Researcher: The target is a protein phosphatase from Phytophthora: MGEQFELNIQEGDVIVLGTDGLFDNLFPKQITSLLDTVLPSSSELDQHSMEKVASCIAHTAHKAAKGTKTKTPFALAAQEAGYEYLGGKMDDITVITSLVTATEK

The starting antibody Fv, numbered sequentially along each chain, is: VH: QVQLQESGPGLVKPSQTLSLSCTVSGGSVTDYTYIWSWIRQYPGKGLEWIGYIYYDGTTNYNPSLKSRITISQHTSENQFSLKLNSVTVADTAVYYCARLLIVALDDDDTDIWGQGTMVTVSS VL: QSVLTQPPSASGSPGQSVTISCTGTSSSDLGRRFVSWYQHHPGKAPKLIISELLPRPSGVPDRFSGSKSGNTASLTVSGLQAEDEAEYYCSSLDSSGNIVFGGGTKLTVL

Computed backbone of the complex, before any changes:
């Protein structure tokens, strides 16, 4: 069952979509740090840079998922629920990045 | 355990190119979660970031130095290097290489700095 | 010059608390960036002491703490000791991915 959301976006924003395998293994601030580091200045953003950063995010999430001691969103949630859990959660990881651009025509 | 070691000449003449190398042991220069950075400190002054190189060879340089900097990755030697062209006395500083975190994935993960190497620019 | 603003000096007596501020710019808005603090004793490499991404690094006493409110980050050193006398730098990223440092604060223990 899908939910509807309304979000305010601006030209130059980057939208990151992912499966649970992404967000179970990387915190939002970690994803933001990867975006800030890997992407060039906003004037040089294009499809290639979007594909590159998506790949980087996916590979980093995969590295976290394989970690046995990594602090991940999944491990934190499990610990808050009272389970003894360390490390990542192996799951399928899909990452899509999109650049918000001005409407042409 | 990861260690970084700077190497290169301690004395360089004005107008020449300063070349430094950083050898990484106990880890890989191609690790996704780090940036491989050069930082310097002038005598009696604060720290100045020079630039970094990412795992895929992408670089980002301090805009004030960008025209004179080249940072390169040497994956077969597990090294990264700094070239700074057209040096002057103002480039006299302690130069550090550092592995800096982009993303902390493990509790024992941290920034790693080399010991620093003093470079004097003098005729 | 530094992009992040720190006071050039701070001081306190043993046992007291000292707070060092770090204020960003429009291009280095600390509310949107991770902030790190480095301790630098002359003649040694800078040492990471506080990061928003990490638990406390090994060997860093719990009397060092960091906080952030809006565009200002703060490092607090409580229970001041003689060995805390050093230079302290805040660090972050700007909007172009450049690493920026504050100008440094010389902490004197009286």
């Amino acid at each position: 069952m899908g939910e509807q959301f309304e979000l305010n976006i601006q030209e130059g924003d980057v939208i990151v979509l992912g499966t649970d395998g992404l967000f179970d293994n990387l915190f939002p601030k970690q994803i933001t740090s990867l975006l800030d580091t890997v992407l060039p200045s906003s004037s040089e953003l294009d499809q290639h840079s979007m594909e590159k950063v998506a790949s980087c995010i996916a590979h980093t999430a995969h590295k976290a998922a394989k970690g046995t001691k990594t602090k991940t969103p999944f491990a934190l949630a499990a610990q808050e629920a009272g389970y003894e859990y360390l490390g990542g959660k192996m799951d399928d990881i899909t990452v899509i990045t999109s650049l918000v651009t001005a409407t042409e025509k | 355990q990861v260690q970084l070691q700077e190497s290169g000449p301690g004395l360089v003449k004005p107008s020449q190119t300063l070349s430094l190398s950083c050898t990484v042991s106990g880890g890989s220069v191609t690790d996704y979660t780090y940036i491989w950075s050069w930082i310097r400190q002038y005598p009696g002054k604060g720290l100045e970031w020079i630039g970094y190189i990412y795992y895929d060879g992408t670089t980002n340089y301090n805009p004030s130095l960008k025209s004179r900097i080249t940072i390169s990755q040497h994956t077969s030697e597990n090294q990264f290097s700094l070239k700074l062209n057209s040096v002057t006395v103002a480039d006299t500083a302690v130069y550090y290489c550092a592995r800096l975190l982009i993303v902390a994935l493990d509790d024992d993960d941290t920034d790693i700095w080399g010991q620093g190497t003093m470079v004097t620019v003098s005729s | 010059q530094s992009v992040l603003t720190q006071p050039p000096s701070a001081s306190g007596s043993p046992g007291q608390s000292v707070t060092i501020s770090c204020t960003g710019t429009s291009s280095s808005d600390l509310g949107r960036r991770f902030v790190s603090w480095y301790q630098h004793h002359p003649g040694k490499a800078p040492k990471l002491i506080i990061s928003e991404l990490l638990p406390r690094p090994s060997g860093v006493p719990d009397r060092f703490s960091g906080s952030k409110s809006g565009n200002t980050a703060s490092l607090t050193v409580s229970g001041l000791q003689a060995e805390d006398e050093a230079e302290y730098y805040c660090s972050s990223l700007d909007s172009s991915g450049n690493i920026v440092f504050g100008g440094g604060t010389k902490l004197t223990v009286l």

Modeller: All the structures and outcomes here are computed predictions, and no binding has been measured.

Researcher: What does VL phenylalanine 34 to proline do?

Modeller: Predicted binding is about the same. In CDR-L1, the ring lies against the target's Lys29 and Ser33, while proline makes no lasting contact. That patch seems to contribute little, and the starting design remains the current lead.

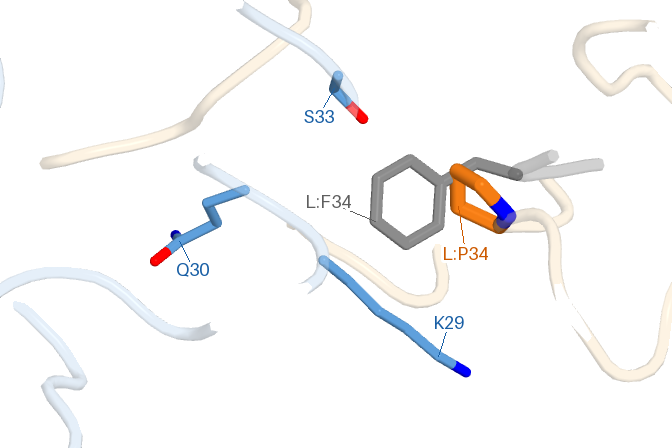
VL phenylalanine 34 to proline by target Lys29, Gln30 and Ser33, with the old side chain gray, the new one orange and target residues blue. Here and below, any dashes link polar atoms that lie close in one sampled model; the discussion ignores those that don't recur across predictions.

Researcher: What about VH tyrosine 52 to leucine, VH valine 103 to histidine and VL glutamate 52 to glutamine together?

Modeller: This mutant scores far below the current lead. VH Tyr52 rests on the target's Thr37, VH Val103 on its Gln30 and Leu34, and VL Glu52 just grazes its Lys29. The mutant has no reliable placement, so its contacts cannot be read. Histidine may fit the valine's site poorly, but no single mutation can be blamed.

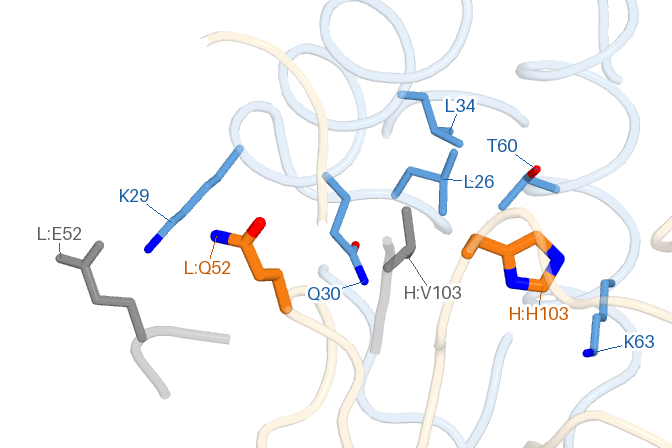
VH valine 103 to histidine and VL glutamate 52 to glutamine, with target Leu26, Lys29, Gln30, Leu34, Thr60 and Lys63.

Researcher: And VL glycine 97 to asparagine?

Modeller: It is predicted to improve binding and becomes the current lead. The glycine, in CDR-L3, hardly reaches the target's Asp36. Asparagine hydrogen bonds to the backbone of target Leu39, just past a helix, where an amide could satisfy exposed backbone groups. Meanwhile, VH Tyr54 gains contact with target Lys52, and VH Tyr52 leaves target Thr37.

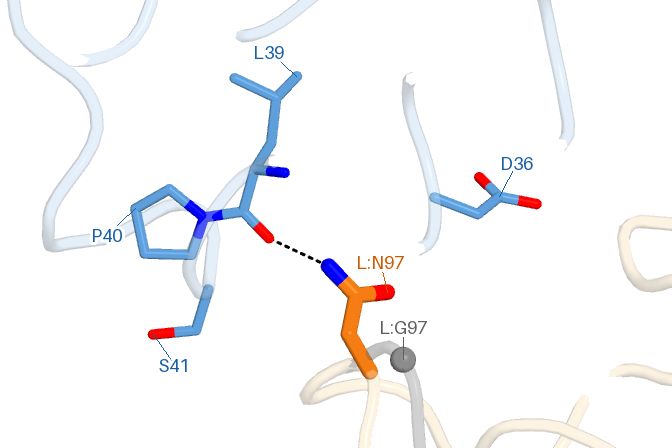
VL glycine 97 to asparagine, with target Asp36, Leu39, Pro40 and Ser41.

Researcher: How does VH tyrosine 54 to leucine fare?

Modeller: It scores level with the current lead and is not kept. This CDR-H2 tyrosine covers the target's Val38, Lys52 and Cys56, whereas leucine retains only Val38. A smaller hydrophobic side chain apparently suffices.

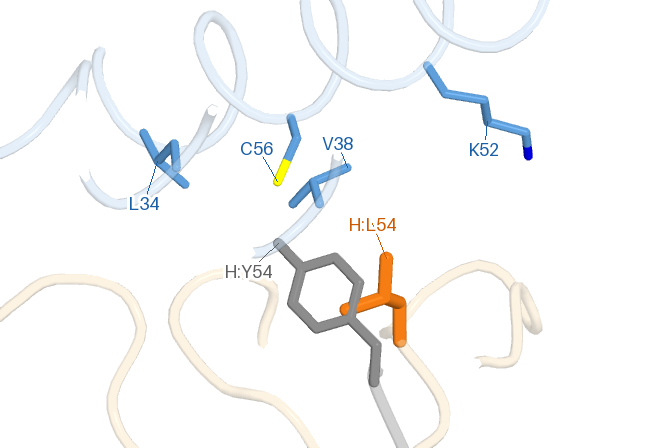
VH tyrosine 54 to leucine, with target Leu34, Val38, Lys52 and Cys56.

Researcher: Suppose VH tyrosine 54 to leucine comes with VH isoleucine 35 to leucine and VH tyrosine 55 to phenylalanine?

Modeller: Predicted binding is stronger, and all three mutations enter the current lead. VH Leu35 settles against the target's Thr37, which isoleucine only skims. VH Leu54 keeps just a light touch on target Val38 and Lys52. VH Phe55 lies against target Lys52 and Cys56, where tyrosine only brushes Cys56 and His59. Losing the hydroxyl may help the ring sit against cysteine and the carbon chain of lysine. Neighbouring contacts rearrange too, and since Leu54 alone is neutral, the gain probably involves the other mutations or the combination.

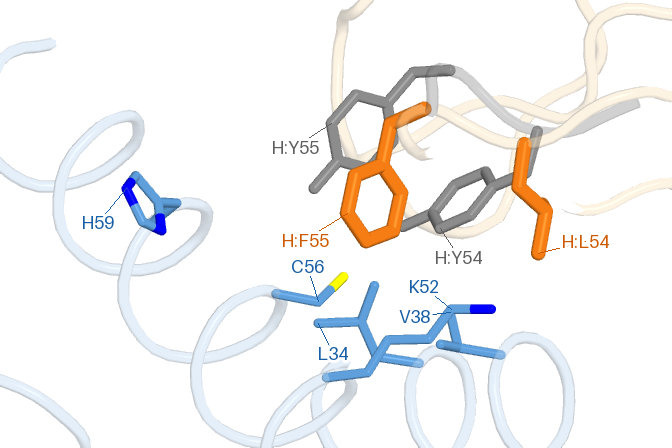
VH tyrosine 54 to leucine and tyrosine 55 to phenylalanine, with target Leu34, Val38, Lys52, Cys56 and His59.

Researcher: What happens with VH isoleucine 102 to valine?

Modeller: The mutant is a poorer predicted binder. In CDR-H3, both residues hydrogen bond through their backbone to the target's Ser33 and contact its Leu34 and Thr37. Valine even adds contact with Ser33, though VL Asn97 stops resting on target Thr37. The contacts explain little, but isoleucine's extra carbon may fill the space better.

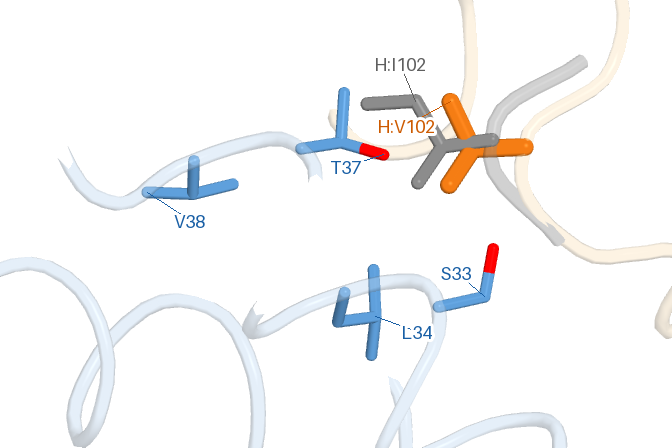
VH isoleucine 102 to valine, with target Ser33, Leu34, Thr37 and Val38.

Researcher: Take VH alanine 104 to threonine, VL leucine 53 to histidine and VL asparagine 97 to leucine together.

Modeller: They are predicted to impair binding severely. VH Thr104 keeps the backbone hydrogen bond to target Gln30, and VL His53, like the leucine, scarcely meets target Ser33. In the current lead, VL Asn97 hydrogen bonds to the backbone of target Asp36, Thr37 and Leu39. Leucine cannot do that, and leans on Leu39 and Pro40 instead. VH Ile102 also loses its bond to target Ser33. The missing amide is a plausible cause, though this mutant does not isolate it.

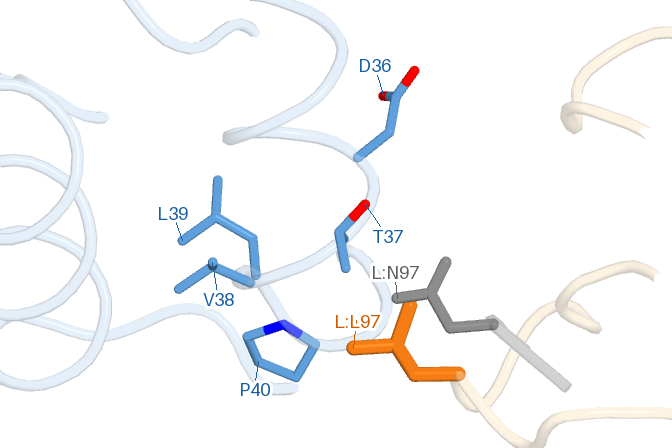
VL asparagine 97 to leucine, with target Asp36, Thr37, Val38, Leu39 and Pro40.

Researcher: What of VL arginine 33 to tyrosine?

Modeller: Predicted binding is weaker. The CDR-L1 arginine hydrogen bonds to the backbone of the target's Asp36, while tyrosine finds no stable partner. VH Phe55 and Asp56 also lose packing against target Lys52. A flexible, positive side chain probably suits this acidic spot better than a ring.

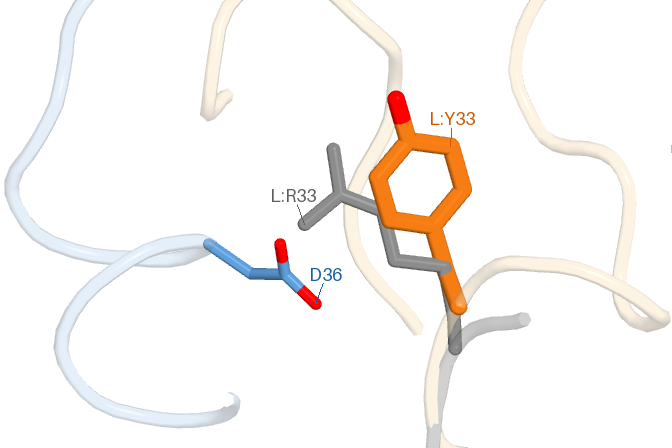
VL arginine 33 to tyrosine, with target Asp36.

Researcher: And VH leucine 35 to serine?

Modeller: Predicted binding hardly changes, so the current lead keeps leucine. Serine gives up the CDR-H1 contact with target Thr37, but VH Tyr52 now rests on that threonine and hydrogen bonds to its backbone. This may compensate, and it suggests that VH Leu35 is dispensable.

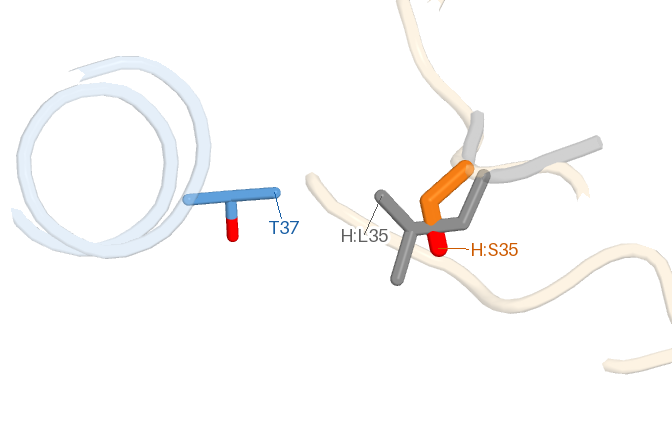
VH leucine 35 to serine, with target Thr37.

Researcher: What does VH threonine 59 to proline do?

Modeller: It scores above the current lead and takes its place. Neither residue has a persistent contact with the target, but VH Leu54 now sits firmly against target Val38. Proline restricts the backbone and might steady CDR-H2, although that indirect effect is only an inference.

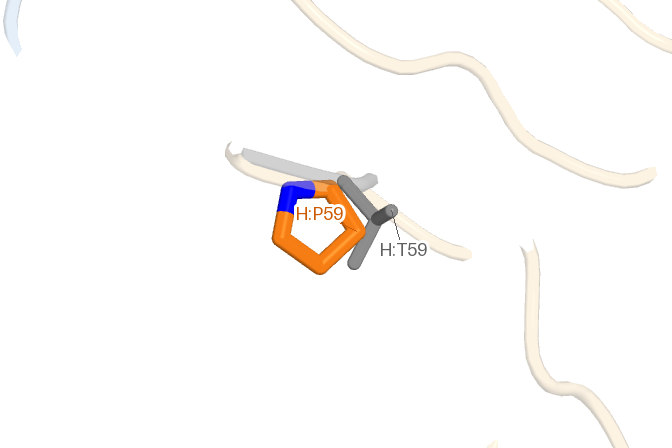
VH threonine 59 to proline, with no target residue close enough to draw.

Researcher: How about VH aspartate 107 to tyrosine?

Modeller: That is predicted to impair binding. The CDR-H3 aspartate forms a salt bridge with Lys71 in a target loop. Tyrosine turns to the target's Lys69, lying against it and hydrogen bonding to it. VH Leu105 loses its backbone bond to target Lys71, and VH Asp31 its salt bridge to target Lys63. A neutral ring seems a poor substitute for negative charge among these lysines.

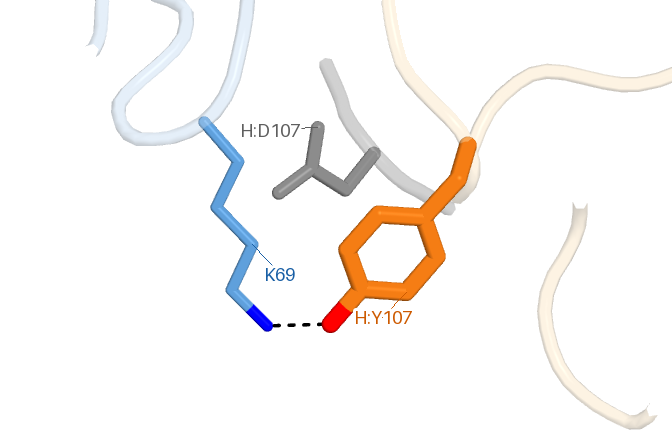
VH aspartate 107 to tyrosine, with target Lys69 and the old binder laid onto the new pose.

Researcher: And VH leucine 54 to glycine?

Modeller: This one scores below the current lead. Contact with target Val38 disappears and the pose shifts. VH Tyr32 and Phe55 leave target Cys56, while VH Asp31 and Thr33 press closer to target Lys63. Since tyrosine and leucine fare alike here, the position appears to need some hydrophobic bulk, and glycine may also loosen the loop.

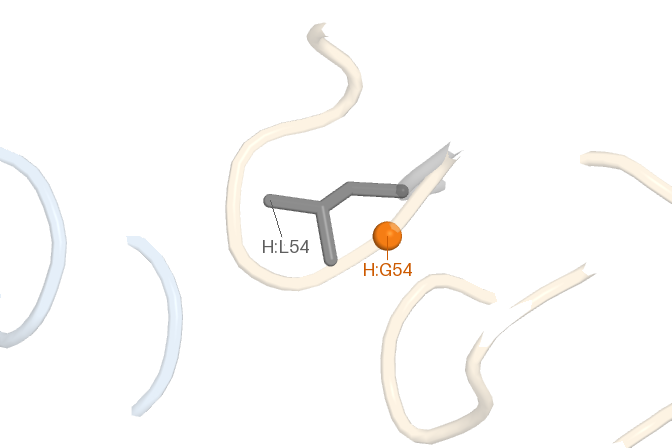
VH leucine 54 to glycine, with the old binder laid onto the new pose and no target residue close enough to draw.

Researcher: What follows from VH alanine 104 to asparagine?

Modeller: Predicted binding is far weaker. Alanine's backbone hydrogen bonds to the target's Gln30, which asparagine only grazes. VH Asp31 loses its salt bridge to target Lys63, and VH Tyr32 and Phe55 come off target Cys56. New polar contacts to target Lys63, Lys69 and Thr70 do not make up for this. CDR-H3 may need a small residue here to keep its fit.

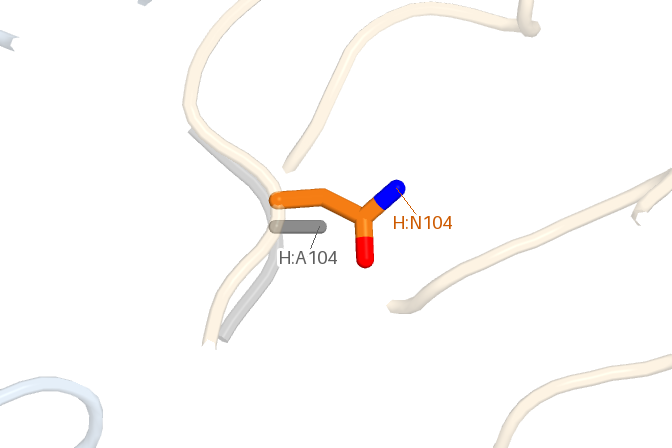
VH alanine 104 to asparagine, with no target residue close enough to draw.

Researcher: What about VL asparagine 97 to aspartate?

Modeller: It makes a poorer predicted binder. Asparagine's hydrogen bonds to the backbone of target Asp36, Thr37 and Leu39 give way to faint contact with Asp36 and Leu39. Aspartate has a similar shape, but lacks the amide hydrogen bond donor and brings negative charge near target Asp36. Either could explain the decline.

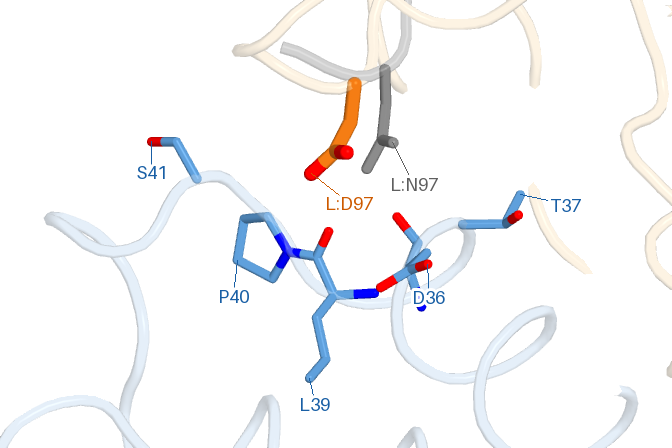
VL asparagine 97 to aspartate, with target Asp36, Thr37, Leu39, Pro40 and Ser41.

Researcher: And VH aspartate 106 to arginine?

Modeller: Predicted binding is essentially unchanged, and aspartate stays. It only skirts the target's Lys69 and Thr70. Arginine lies against both but puts a positive charge near the lysine, so added contact and repulsion may cancel.

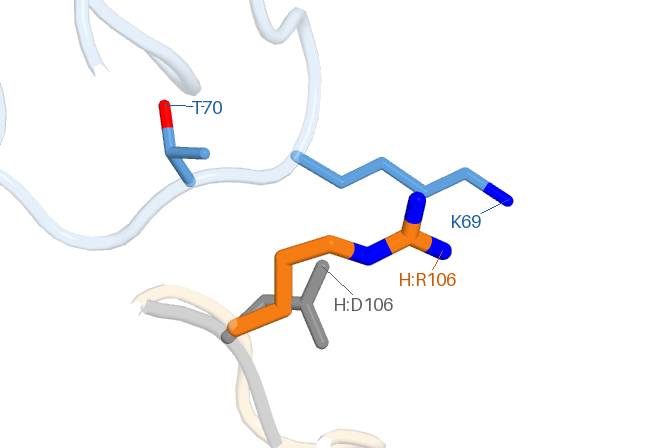
VH aspartate 106 to arginine, with target Lys69 and Thr70.

Researcher: How does VH leucine 105 to arginine fare?

Modeller: It scores far below the current lead. Leucine nestles against Thr60, Lys63 and Ala64 on a target helix, and its backbone bonds to that of target Lys71. Arginine loses Ala64, shifts its backbone bond to Thr70 and brings positive charge beside Lys63. The salt bridge from VH Asp107 to target Lys71 also breaks. The site appears to favor a compact hydrophobic side chain.

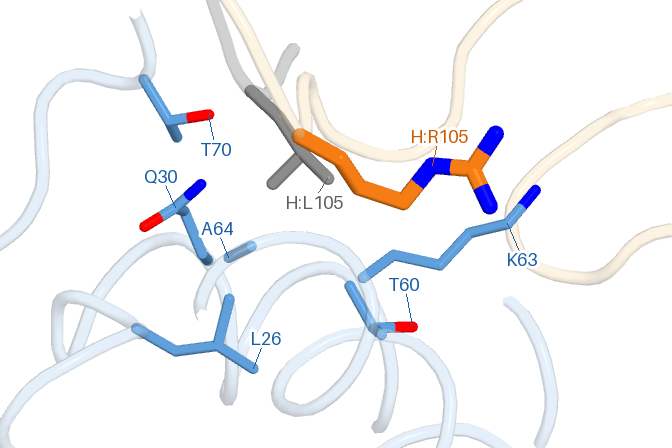
VH leucine 105 to arginine, with target Leu26, Gln30, Thr60, Lys63, Ala64 and Thr70.

Researcher: What about VH phenylalanine 55 to aspartate, VH leucine 105 to glutamate and VL glutamate 52 to glutamine together?

Modeller: The mutant is a much poorer predicted binder, with no dependable pose. In the current lead, VH Phe55 covers target Lys52 and Cys56, VH Leu105 occupies its site by target Ala64, and VL Glu52 makes no regular contact. Replacing hydrophobic contacts with charges could be costly even near lysines, but the effects cannot be separated.

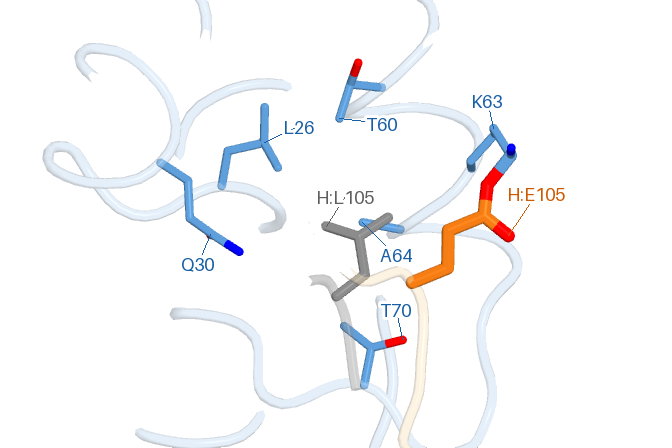
VH leucine 105 to glutamate, with target Leu26, Gln30, Thr60, Lys63, Ala64 and Thr70.

Researcher: Which design is best overall?

Modeller: The one carrying VH Leu35, Leu54, Phe55 and Pro59 with VL Asn97. Its predicted binding is far stronger than the starting design's, and its modelled interface is moderately confident.

Its sequence is: VH: QVQLQESGPGLVKPSQTLSLSCTVSGGSVTDYTYLWSWIRQYPGKGLEWIGYILFDGTPNYNPSLKSRITISQHTSENQFSLKLNSVTVADTAVYYCARLLIVALDDDDTDIWGQGTMVTVSS VL: QSVLTQPPSASGSPGQSVTISCTGTSSSDLGRRFVSWYQHHPGKAPKLIISELLPRPSGVPDRFSGSKSGNTASLTVSGLQAEDEAEYYCSSLDSSNNIVFGGGTKLTVL

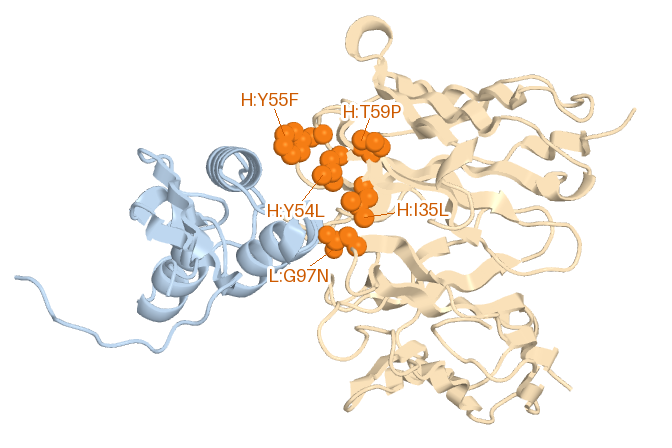
The final complex, with the target pale blue, the binder pale orange and side chains that differ from the start as orange spheres.

Researcher: So what does this target want from a binder?

Modeller: The predictions favor hydrophobic side chains against its helices. In CDR-H3, that means VH Ile102 at target Leu34 and Thr37, VH Val103 alongside, and VH Leu105 at target Thr60, Lys63 and Ala64, with a small VH Ala104 bonding to target Gln30. In CDR-H2, they favor bulk at VH 54 against target Val38 and proline at VH 59. VH Phe55 covers target Lys52 and Cys56, though its own contribution is not isolated.

The favored polar contacts are an amide at VL 97 for the target backbone from Asp36 to Leu39, arginine at VL 33, and an acid at VH 107 for target Lys71. VH Asp31, Asp56 and Asp108 pair with target Lys63, Lys52 and Lys69 in the model, but are untested.

VL 34, VH 35 and VH 106 tolerate the substitutions tried. The predictions argue against charge at VH 105, enlarging VH 104, shortening VH 102, glycine at VH 54, and giving up the amide at VL 97 or the charges at VL 33 and VH 107.